# Mutating a minibinder against a DUF411 domain-containing protein

Target, a DUF411 domain-containing protein: MTKHDLSRRTVLALVAGCLASAPLRAAAPVAITVVKDPDCGCCEAWIDILRADGFAVTTQVIDYDALQALKGQSGIPEPMRSCHTARVEGYVIEGHVPPADIRRLLAERPAALGLAVPGMPLGAPGMGPEDQREAYDVHLITADGQTRIFAHYDAA

Starting binder: QQEYHFRDKAEARRFYQRAYQMYQEYGDGDLLFLLREMQRGMEEGDLEEFGKDVRRFMALLEELEQ

A model of the two together, with the target as the first chain:
Amino acid sequence: MTKHDLSRRTVLALVAGCLASAPLRAAAPVAITVVKDPDCGCCEAWIDILRADGFAVTTQVIDYDALQALKGQSGIPEPMRSCHTARVEGYVIEGHVPPADIRRLLAERPAALGLAVPGMPLGAPGMGPEDQREAYDVHLITADGQTRIFAHYDAA
Amino acid sequence: QQEYHFRDKAEARRFYQRAYQMYQEYGDGDLLFLLREMQRGMEEGDLEEFGKDVRRFMALLEELEQ
Repeated sequence: MTKHDLSRRTVLALVAGCLASAPLRAAAPVAITVVKDPDCGCCEAWIDILRADGFAVTTQVIDYDALQALKGQSGIPEPMRSCHTARVEGYVIEGHVPPADIRRLLAERPAALGLAVPGMPLGAPGMGPEDQREAYDVHLITADGQTRIFAHYDAA
Repeated sequence: QQEYHFRDKAEARRFYQRAYQMYQEYGDGDLLFLLREMQRGMEEGDLEEFGKDVRRFMALLEELEQ
């Protein structure tokens, strides 16, 4: 090793040491609260998908009538409603919304109530086999209660 | 892939009643949600939408039976 190689390694080590003193940490998991019916099987599958994607999921179990009242109080338009309702960082997530779309929402931070996948489309995350997916949209619910397409998924 | 088509409300109602009986064996909240959607489509005469909800119901039921 030459004097220049040793000097270069010493400089790189000092620079790397300064950079290495900054903590390289995994981002804290995104916390999401899912409000569901007691016997919701597809909700459980959706929750599993969120956890596998790295979300920290907490569940709240309430009866059907209380859940319907919560959807109304949250401002979720009736055509946008699904079987479960979640909340993440001030946004509503209604139904079987793909994790990637939740992450895109949190990156873009639009002025909106949140996202919805209305009903229970076959092949949405946690809703039956993906190879039988029907076409469906993820809707953005804007602050005025209107909706627009946030993401589209073709039929399988 | 299963497709479900219904010719009239009477046919849809007979299927709805059977689906409700299947639900009672499981008590699953997702099945209940789909029954509510099926009931709405049946009562409104939207037989195309009813058929889509039937497909969703039957696919979920099949998974629960596994």

All structures and binding effects here are computed predictions, not measurements.

## G29R

Binder Gly29, in helix 2, hydrogen-bonds backbone to backbone with target Asp39. What does arginine do here?

Prediction: G29R is expected to reduce affinity, and no reliable complex emerges. This close backbone approach may leave little room for a side chain.

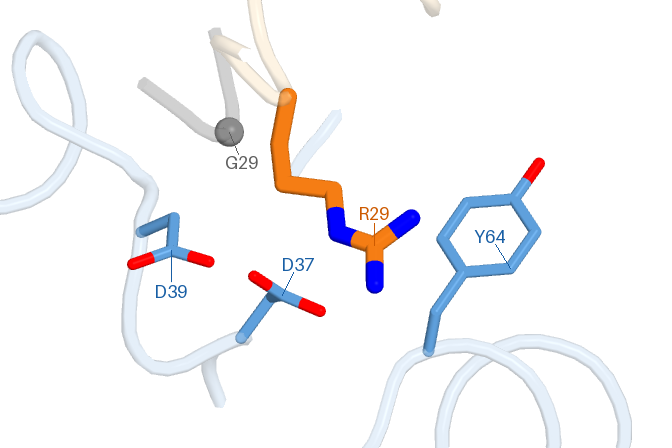
G29R near target Asp37, Asp39 and Tyr64, with the old residue gray, the new one orange and the target's blue. Dashes in these pictures mark polar contacts in a single prediction; the text follows the consensus of the predictions, so the two can differ.

## D28A, R56Q, L61F and E63Q

Binder Asp28 hydrogen-bonds to target Gly41, while Arg56 touches target Pro121 and forms a salt bridge with Glu134. Leu61 lacks steady contact, and Glu63 grazes target Gly128 and Pro129. What if all four change?

Prediction: The mutant ranks worse, with its placement uncertain. Losing the salt bridge may contribute, but no mutation is isolated.

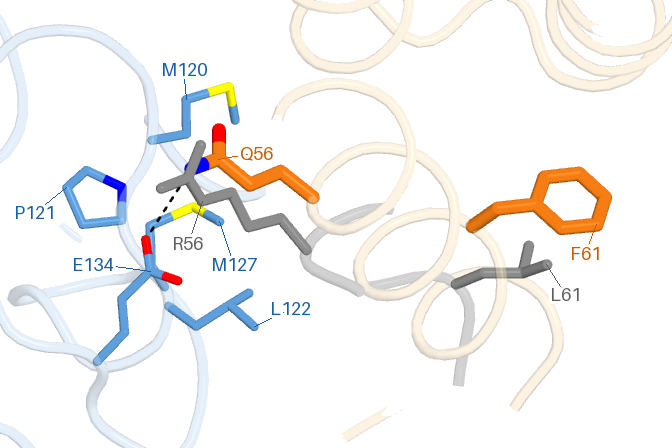
R56Q and L61F, with target Met120, Pro121 and Glu134.

## A59Y

Binder Ala59, in helix 3, rests against target Leu122. How does tyrosine compare?

Prediction: A59Y is predicted to boost binding greatly, giving the best design so far. Tyr59 keeps the Leu122 contact and reaches target Gly128 and Pro129, probably covering loop surface that alanine leaves bare. Binder Arg56 gains contact with target Met120, although Gly29 loses its bond to Asp39.

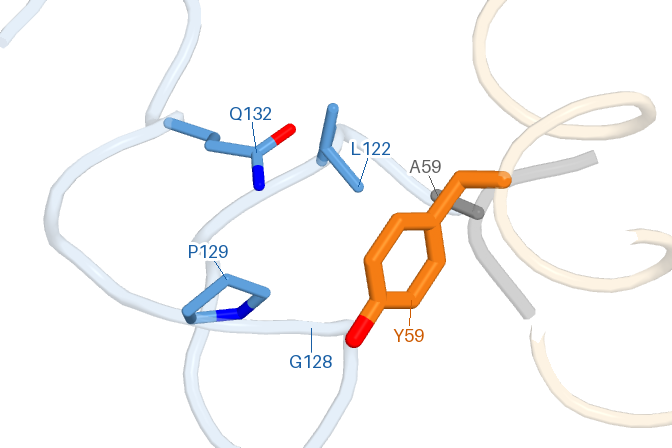
A59Y beside target Leu122, Gly128 and Pro129.

## D30T and Y59S

Binder Asp30 hydrogen-bonds to the backbone of target Gly41 and Cys42, and Tyr59 covers target Leu122, Gly128 and Pro129. What do small hydroxyl side chains do instead?

Prediction: Together they are predicted to impair binding severely, leaving no dependable pose. Both the carboxylate's bonds and the ring's packing are plausible losses.

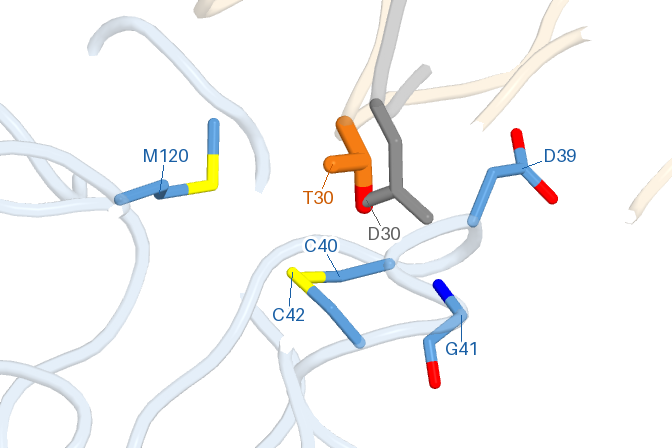
D30T beside target Cys40, Gly41, Cys42 and Met120.

## L34A, R36G, R55Q and Y59L

Binder Leu34 touches target Met120, Arg36 touches Tyr64, and Arg55 and Tyr59 meet Leu122. Arg55 also bonds to the backbone of target Gln132. What follows from shortening them?

Prediction: This mutant ranks far worse and cannot be placed reliably. Packing is probably lost at several sites, and glycine may loosen helix 2.

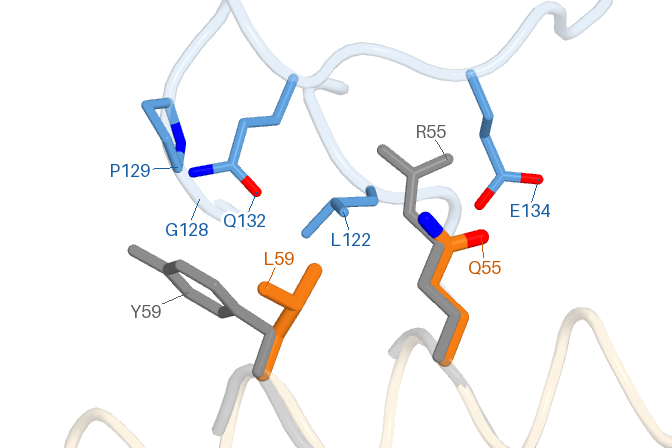
Y59L and R55Q laid onto the earlier design's pose, near target Leu122, Pro129 and Gln132.

## R36E and G41A

Binder Arg36 lies against target Tyr64, while the binder's own Gly41 has no steady contact. How do glutamate and alanine fare?

Prediction: The pair is predicted to be harmless, ranking about the same, and is not kept. Glu36 adds a hydrogen bond to Tyr64, which binder Leu32 now touches too. Binder Asp30, however, sits near the like charge of target Asp37, perhaps offsetting the gains.

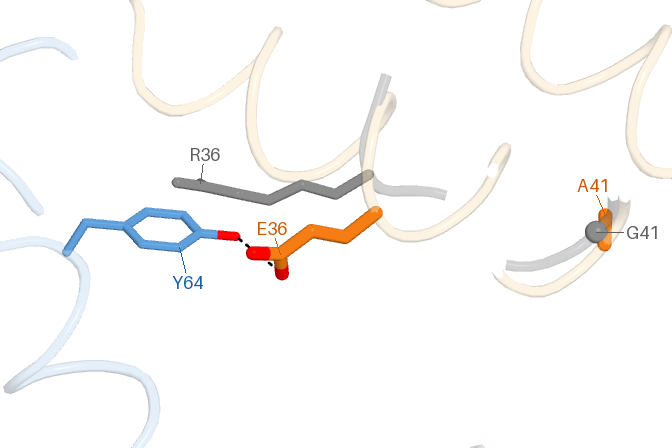
R36E and G41A, with target Tyr64.

## R36F

What if phenylalanine replaces binder Arg36 against target Tyr64?

Prediction: R36F is predicted to diminish binding. Phe36 still touches Tyr64, so the contacts do not explain the drop. The site may prefer a polar side chain.

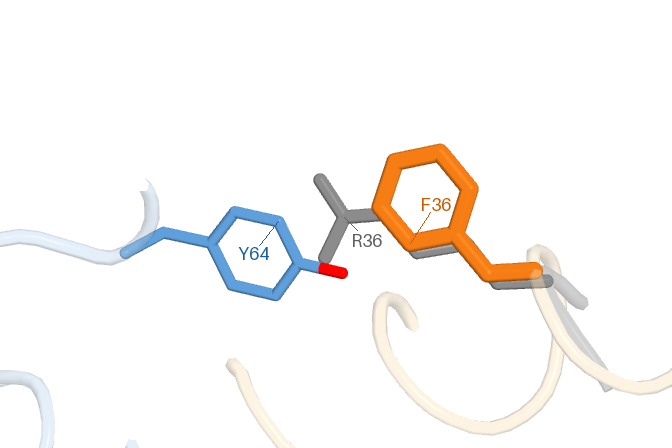
R36F beside target Tyr64.

## D28A and M42I

In the best design so far, neither binder Asp28, in a loop, nor Met42, in helix 2, steadily touches the target. What does changing them do?

Prediction: The pair is expected to enhance affinity and is carried forward. Ala28 settles against target Asp39, and binder Gly29 regains its backbone bond there. Asp30 picks up target Cys40 and Leu32 picks up Tyr64, though Arg55 loses its bond to Gln132. Removing a negative charge beside Asp39 may help, but M42I could also contribute.

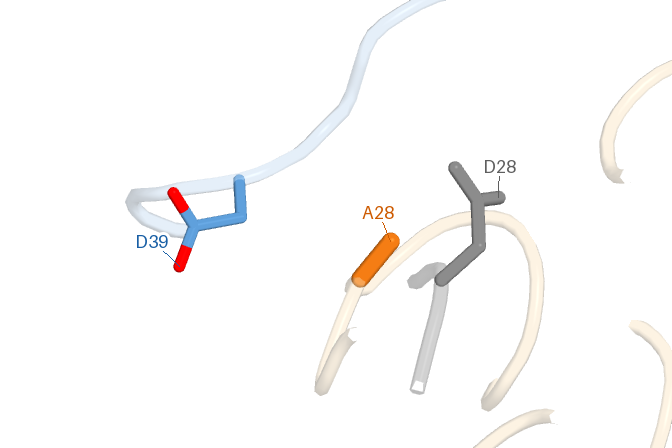
D28A beside target Asp39.

## R7Q

Binder Arg7 sits in a loop without steady target contact. What is glutamine's effect?

Prediction: Expected affinity is about unchanged, and R7Q is not kept. Gln7 also stays off the target, which probably explains the indifference.

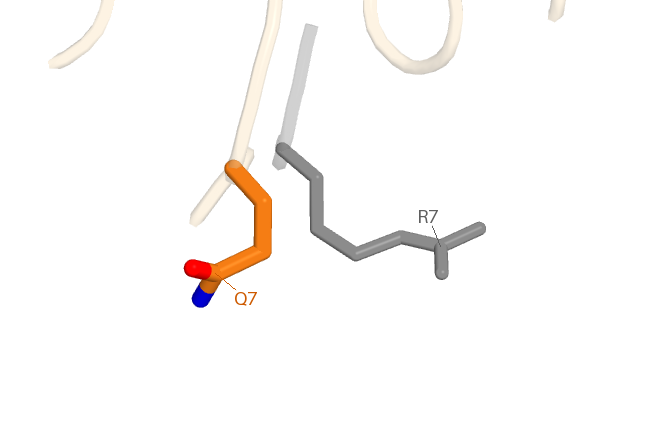
R7Q, with no target residue close enough to draw.

## L34F

Binder Leu34 leans on target Met120. How does an aromatic ring do there?

Prediction: L34F ranks far worse. Phe34 still touches Met120 and contacts are added elsewhere, so the contacts offer no explanation. The ring may be too bulky to fit comfortably.

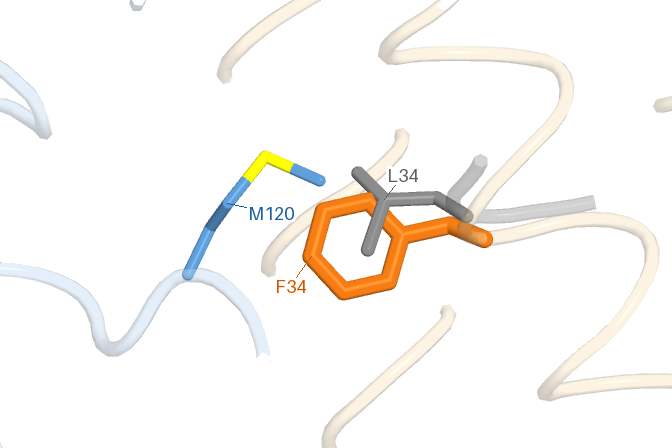
L34F beside target Met120.

## D30K and R56M

Binder Asp30 bonds to the backbone of target Gly41 and Cys42, and Arg56 pairs with target Glu134. What if one charge is reversed and the other removed?

Prediction: The combination is predicted to be very harmful, and the binder finds no convincing position. Lysine cannot accept hydrogen bonds from backbone amides, and methionine cannot form a salt bridge, so either could be responsible.

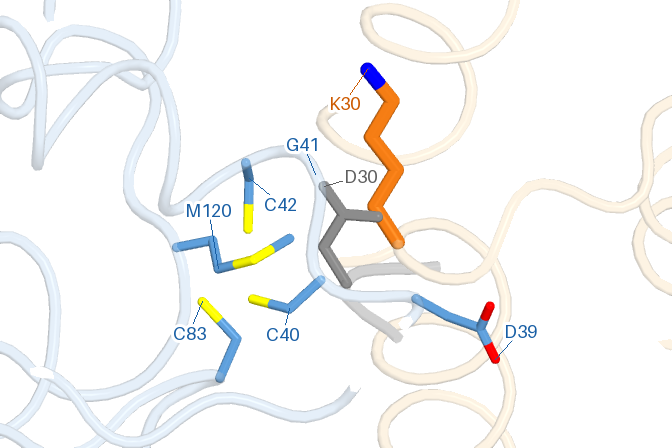
D30K near target Cys40, Gly41, Cys42 and Met120.

## F33Y

Binder Phe33 nestles among target Arg81, Ser82, Cys83, Gly119 and Met120. What does an added hydroxyl do?

Prediction: F33Y is predicted to impair binding. Tyr33 bonds to the Arg81 backbone but leaves Gly119, and binder Asp30 loses touch with Met120. The hydroxyl may shift the ring, costing more in packing than its bond repays.

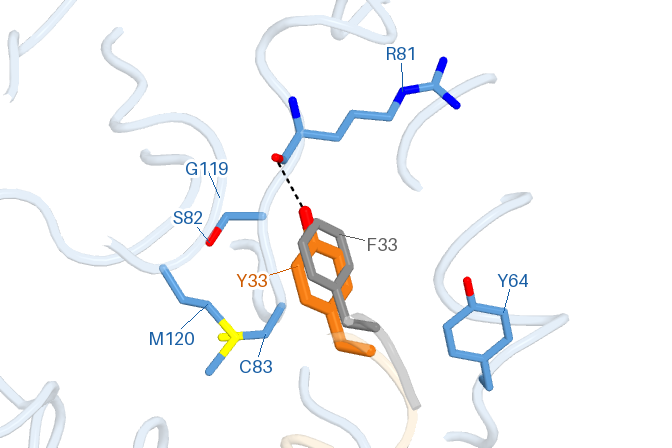
F33Y among target Arg81, Ser82, Cys83, Gly119 and Met120.

## R56L

Binder Arg56 forms the salt bridge with target Glu134. What happens with leucine as the only change?

Prediction: R56L is expected to reduce affinity sharply. Leu56 merely brushes target Met120, Leu122 and Met127. Binder Arg55 takes over Glu134 but leaves Leu122, and Tyr59 loses target Pro129. Arg56 thus seems to supply the charge pairing while letting its neighbors stay packed.

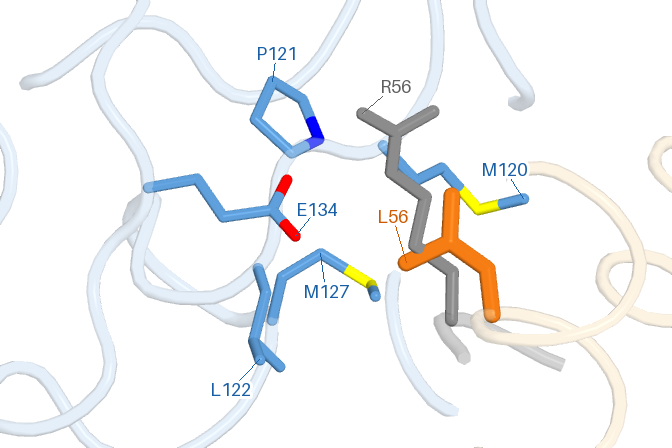
R56L near target Met120, Leu122, Met127 and Glu134.

## K9R, F15Y, A28E and Y59R

Binder Lys9 and Phe15, in helix 1, lack steady contacts. Ala28 touches target Asp39, and Tyr59 spans target Leu122, Met127, Gly128 and Pro129. How does this set fare?

Prediction: It is predicted to diminish binding greatly, with no trustworthy complex. Glu28 may repel Asp39, and flexible arginine may replace the tyrosine ring poorly.

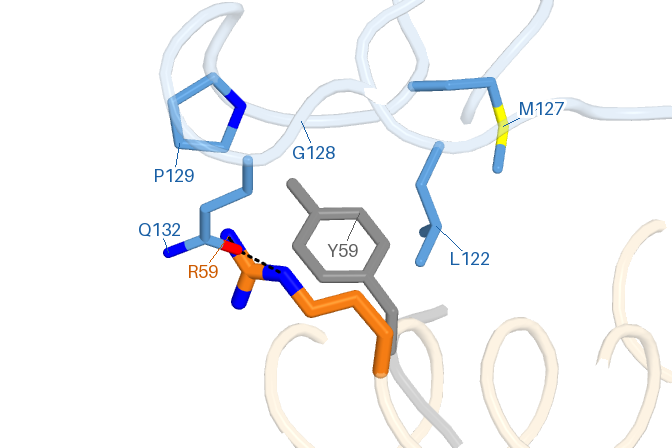
Y59R near target Leu122, Met127, Gly128 and Pro129.

## G29K, L32V, R55W and R56Y

Binder Gly29 bonds to target Asp37 and Asp39, while Leu32, Arg55 and Arg56 meet target Tyr64, Leu122 and Glu134, respectively. What comes of replacing them?

Prediction: The mutant ranks far worse, and its pose is unresolved. Crowding at position 29 and losing the salt bridge are likely causes, consistent with G29R and R56L.

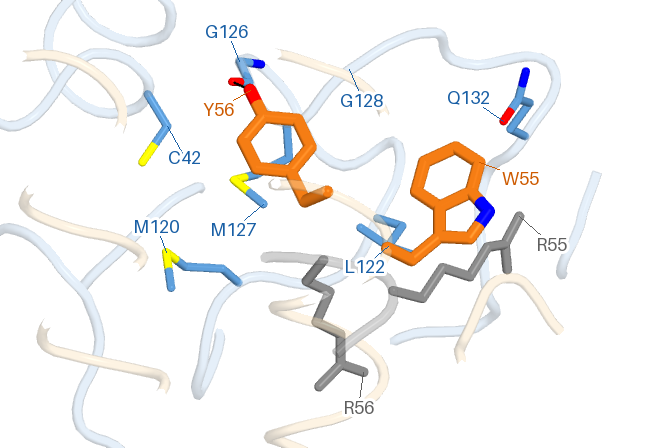
R56Y and R55W near target Met120, Leu122, Met127 and Gln132.

## H5Y, A10E, G27R and G51A

Binder His5, Ala10 and Gly51 make no steady contact, and Gly27 only skims target Asp39. What do these mutations do?

Prediction: They are predicted to be harmless but bring no gain, and are not kept. Arg27 still only skims Asp39 and the others stay unengaged, suggesting these positions matter little to the interface.

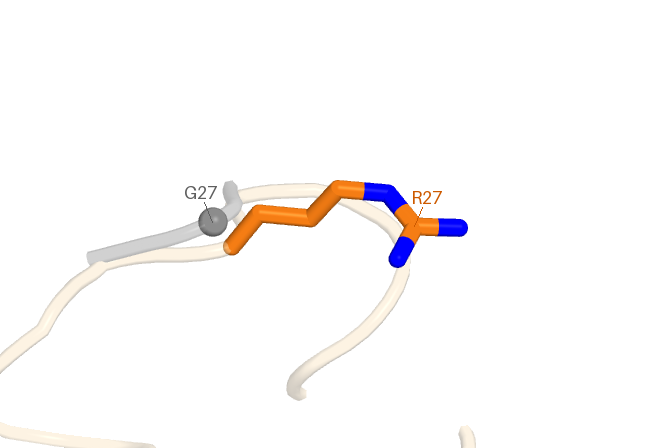
G27R, with no target residue near enough to show.

## R36E, G41A, F50A and L61Y

Binder Arg36 touches target Tyr64, whereas binder Gly41, Phe50 and Leu61 have no steady target partner. What is the combined effect?

Prediction: The set is predicted to be helpful and is kept. Glu36 hydrogen-bonds to Tyr64 and binder Leu60 gains contact with target Cys42, while Phe33 loses Gly119. R36E with G41A was neutral in an earlier design, so F50A and L61Y may adjust how helix 3 sits, but no single mutation can be credited.

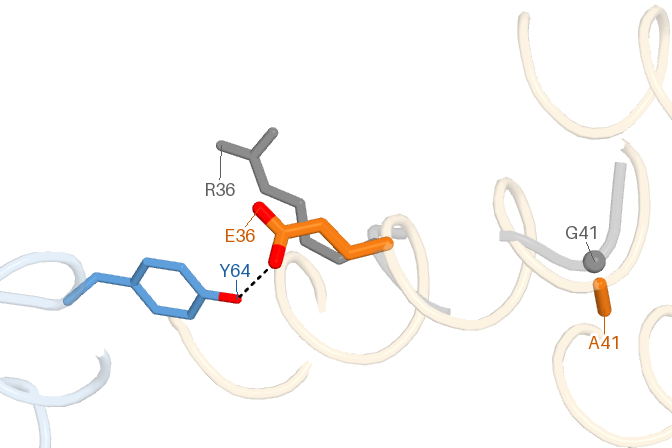
R36E and G41A, shown with target Tyr64.

## The final design

The best design overall carries D28A, R36E, G41A, M42I, F50A, A59Y and L61Y. It ranks far better than the start and has a confidently predicted interface.

Final binder: QQEYHFRDKAEARRFYQRAYQMYQEYGAGDLLFLLEEMQRAIEEGDLEEAGKDVRRFMYLYEELEQ

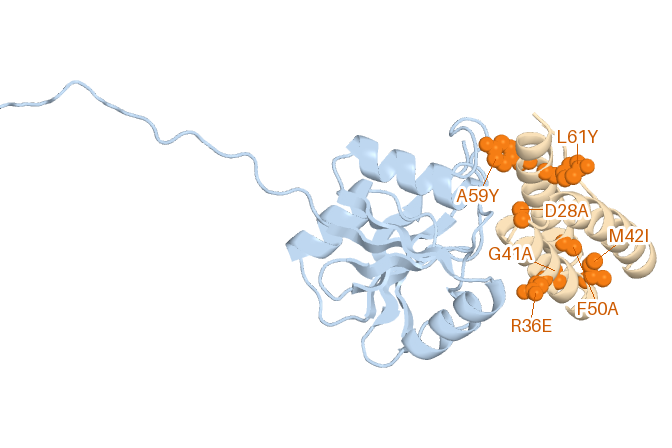
The final complex, with the target pale blue, the binder pale orange and side chains that differ from the start as orange spheres.

## What does this target want from a binder?

Around the start of binder helix 2, the predictions favor a close approach to target Asp37 through Cys42: small, neutral Ala28, glycine at 29, and Asp30 to accept backbone hydrogen bonds. Further along, they favor Phe33 and Leu34 against target Met120, with Leu32 and a polar residue at 36 beside target Tyr64.

In helix 3, they favor tyrosine at 59 across target Leu122, Met127 and Gly128, the clearest single gain, and positive Arg56 opposite target Glu134. Binder Arg55 and Leu60 add packing against target Leu122 and Cys42, respectively.

The predictions argue against arginine at 29, tyrosine at 33, phenylalanine at 34 or 36, and leucine at 56. Replacing Asp30 or Tyr59 also looks costly, though those replacements were tried only in combinations.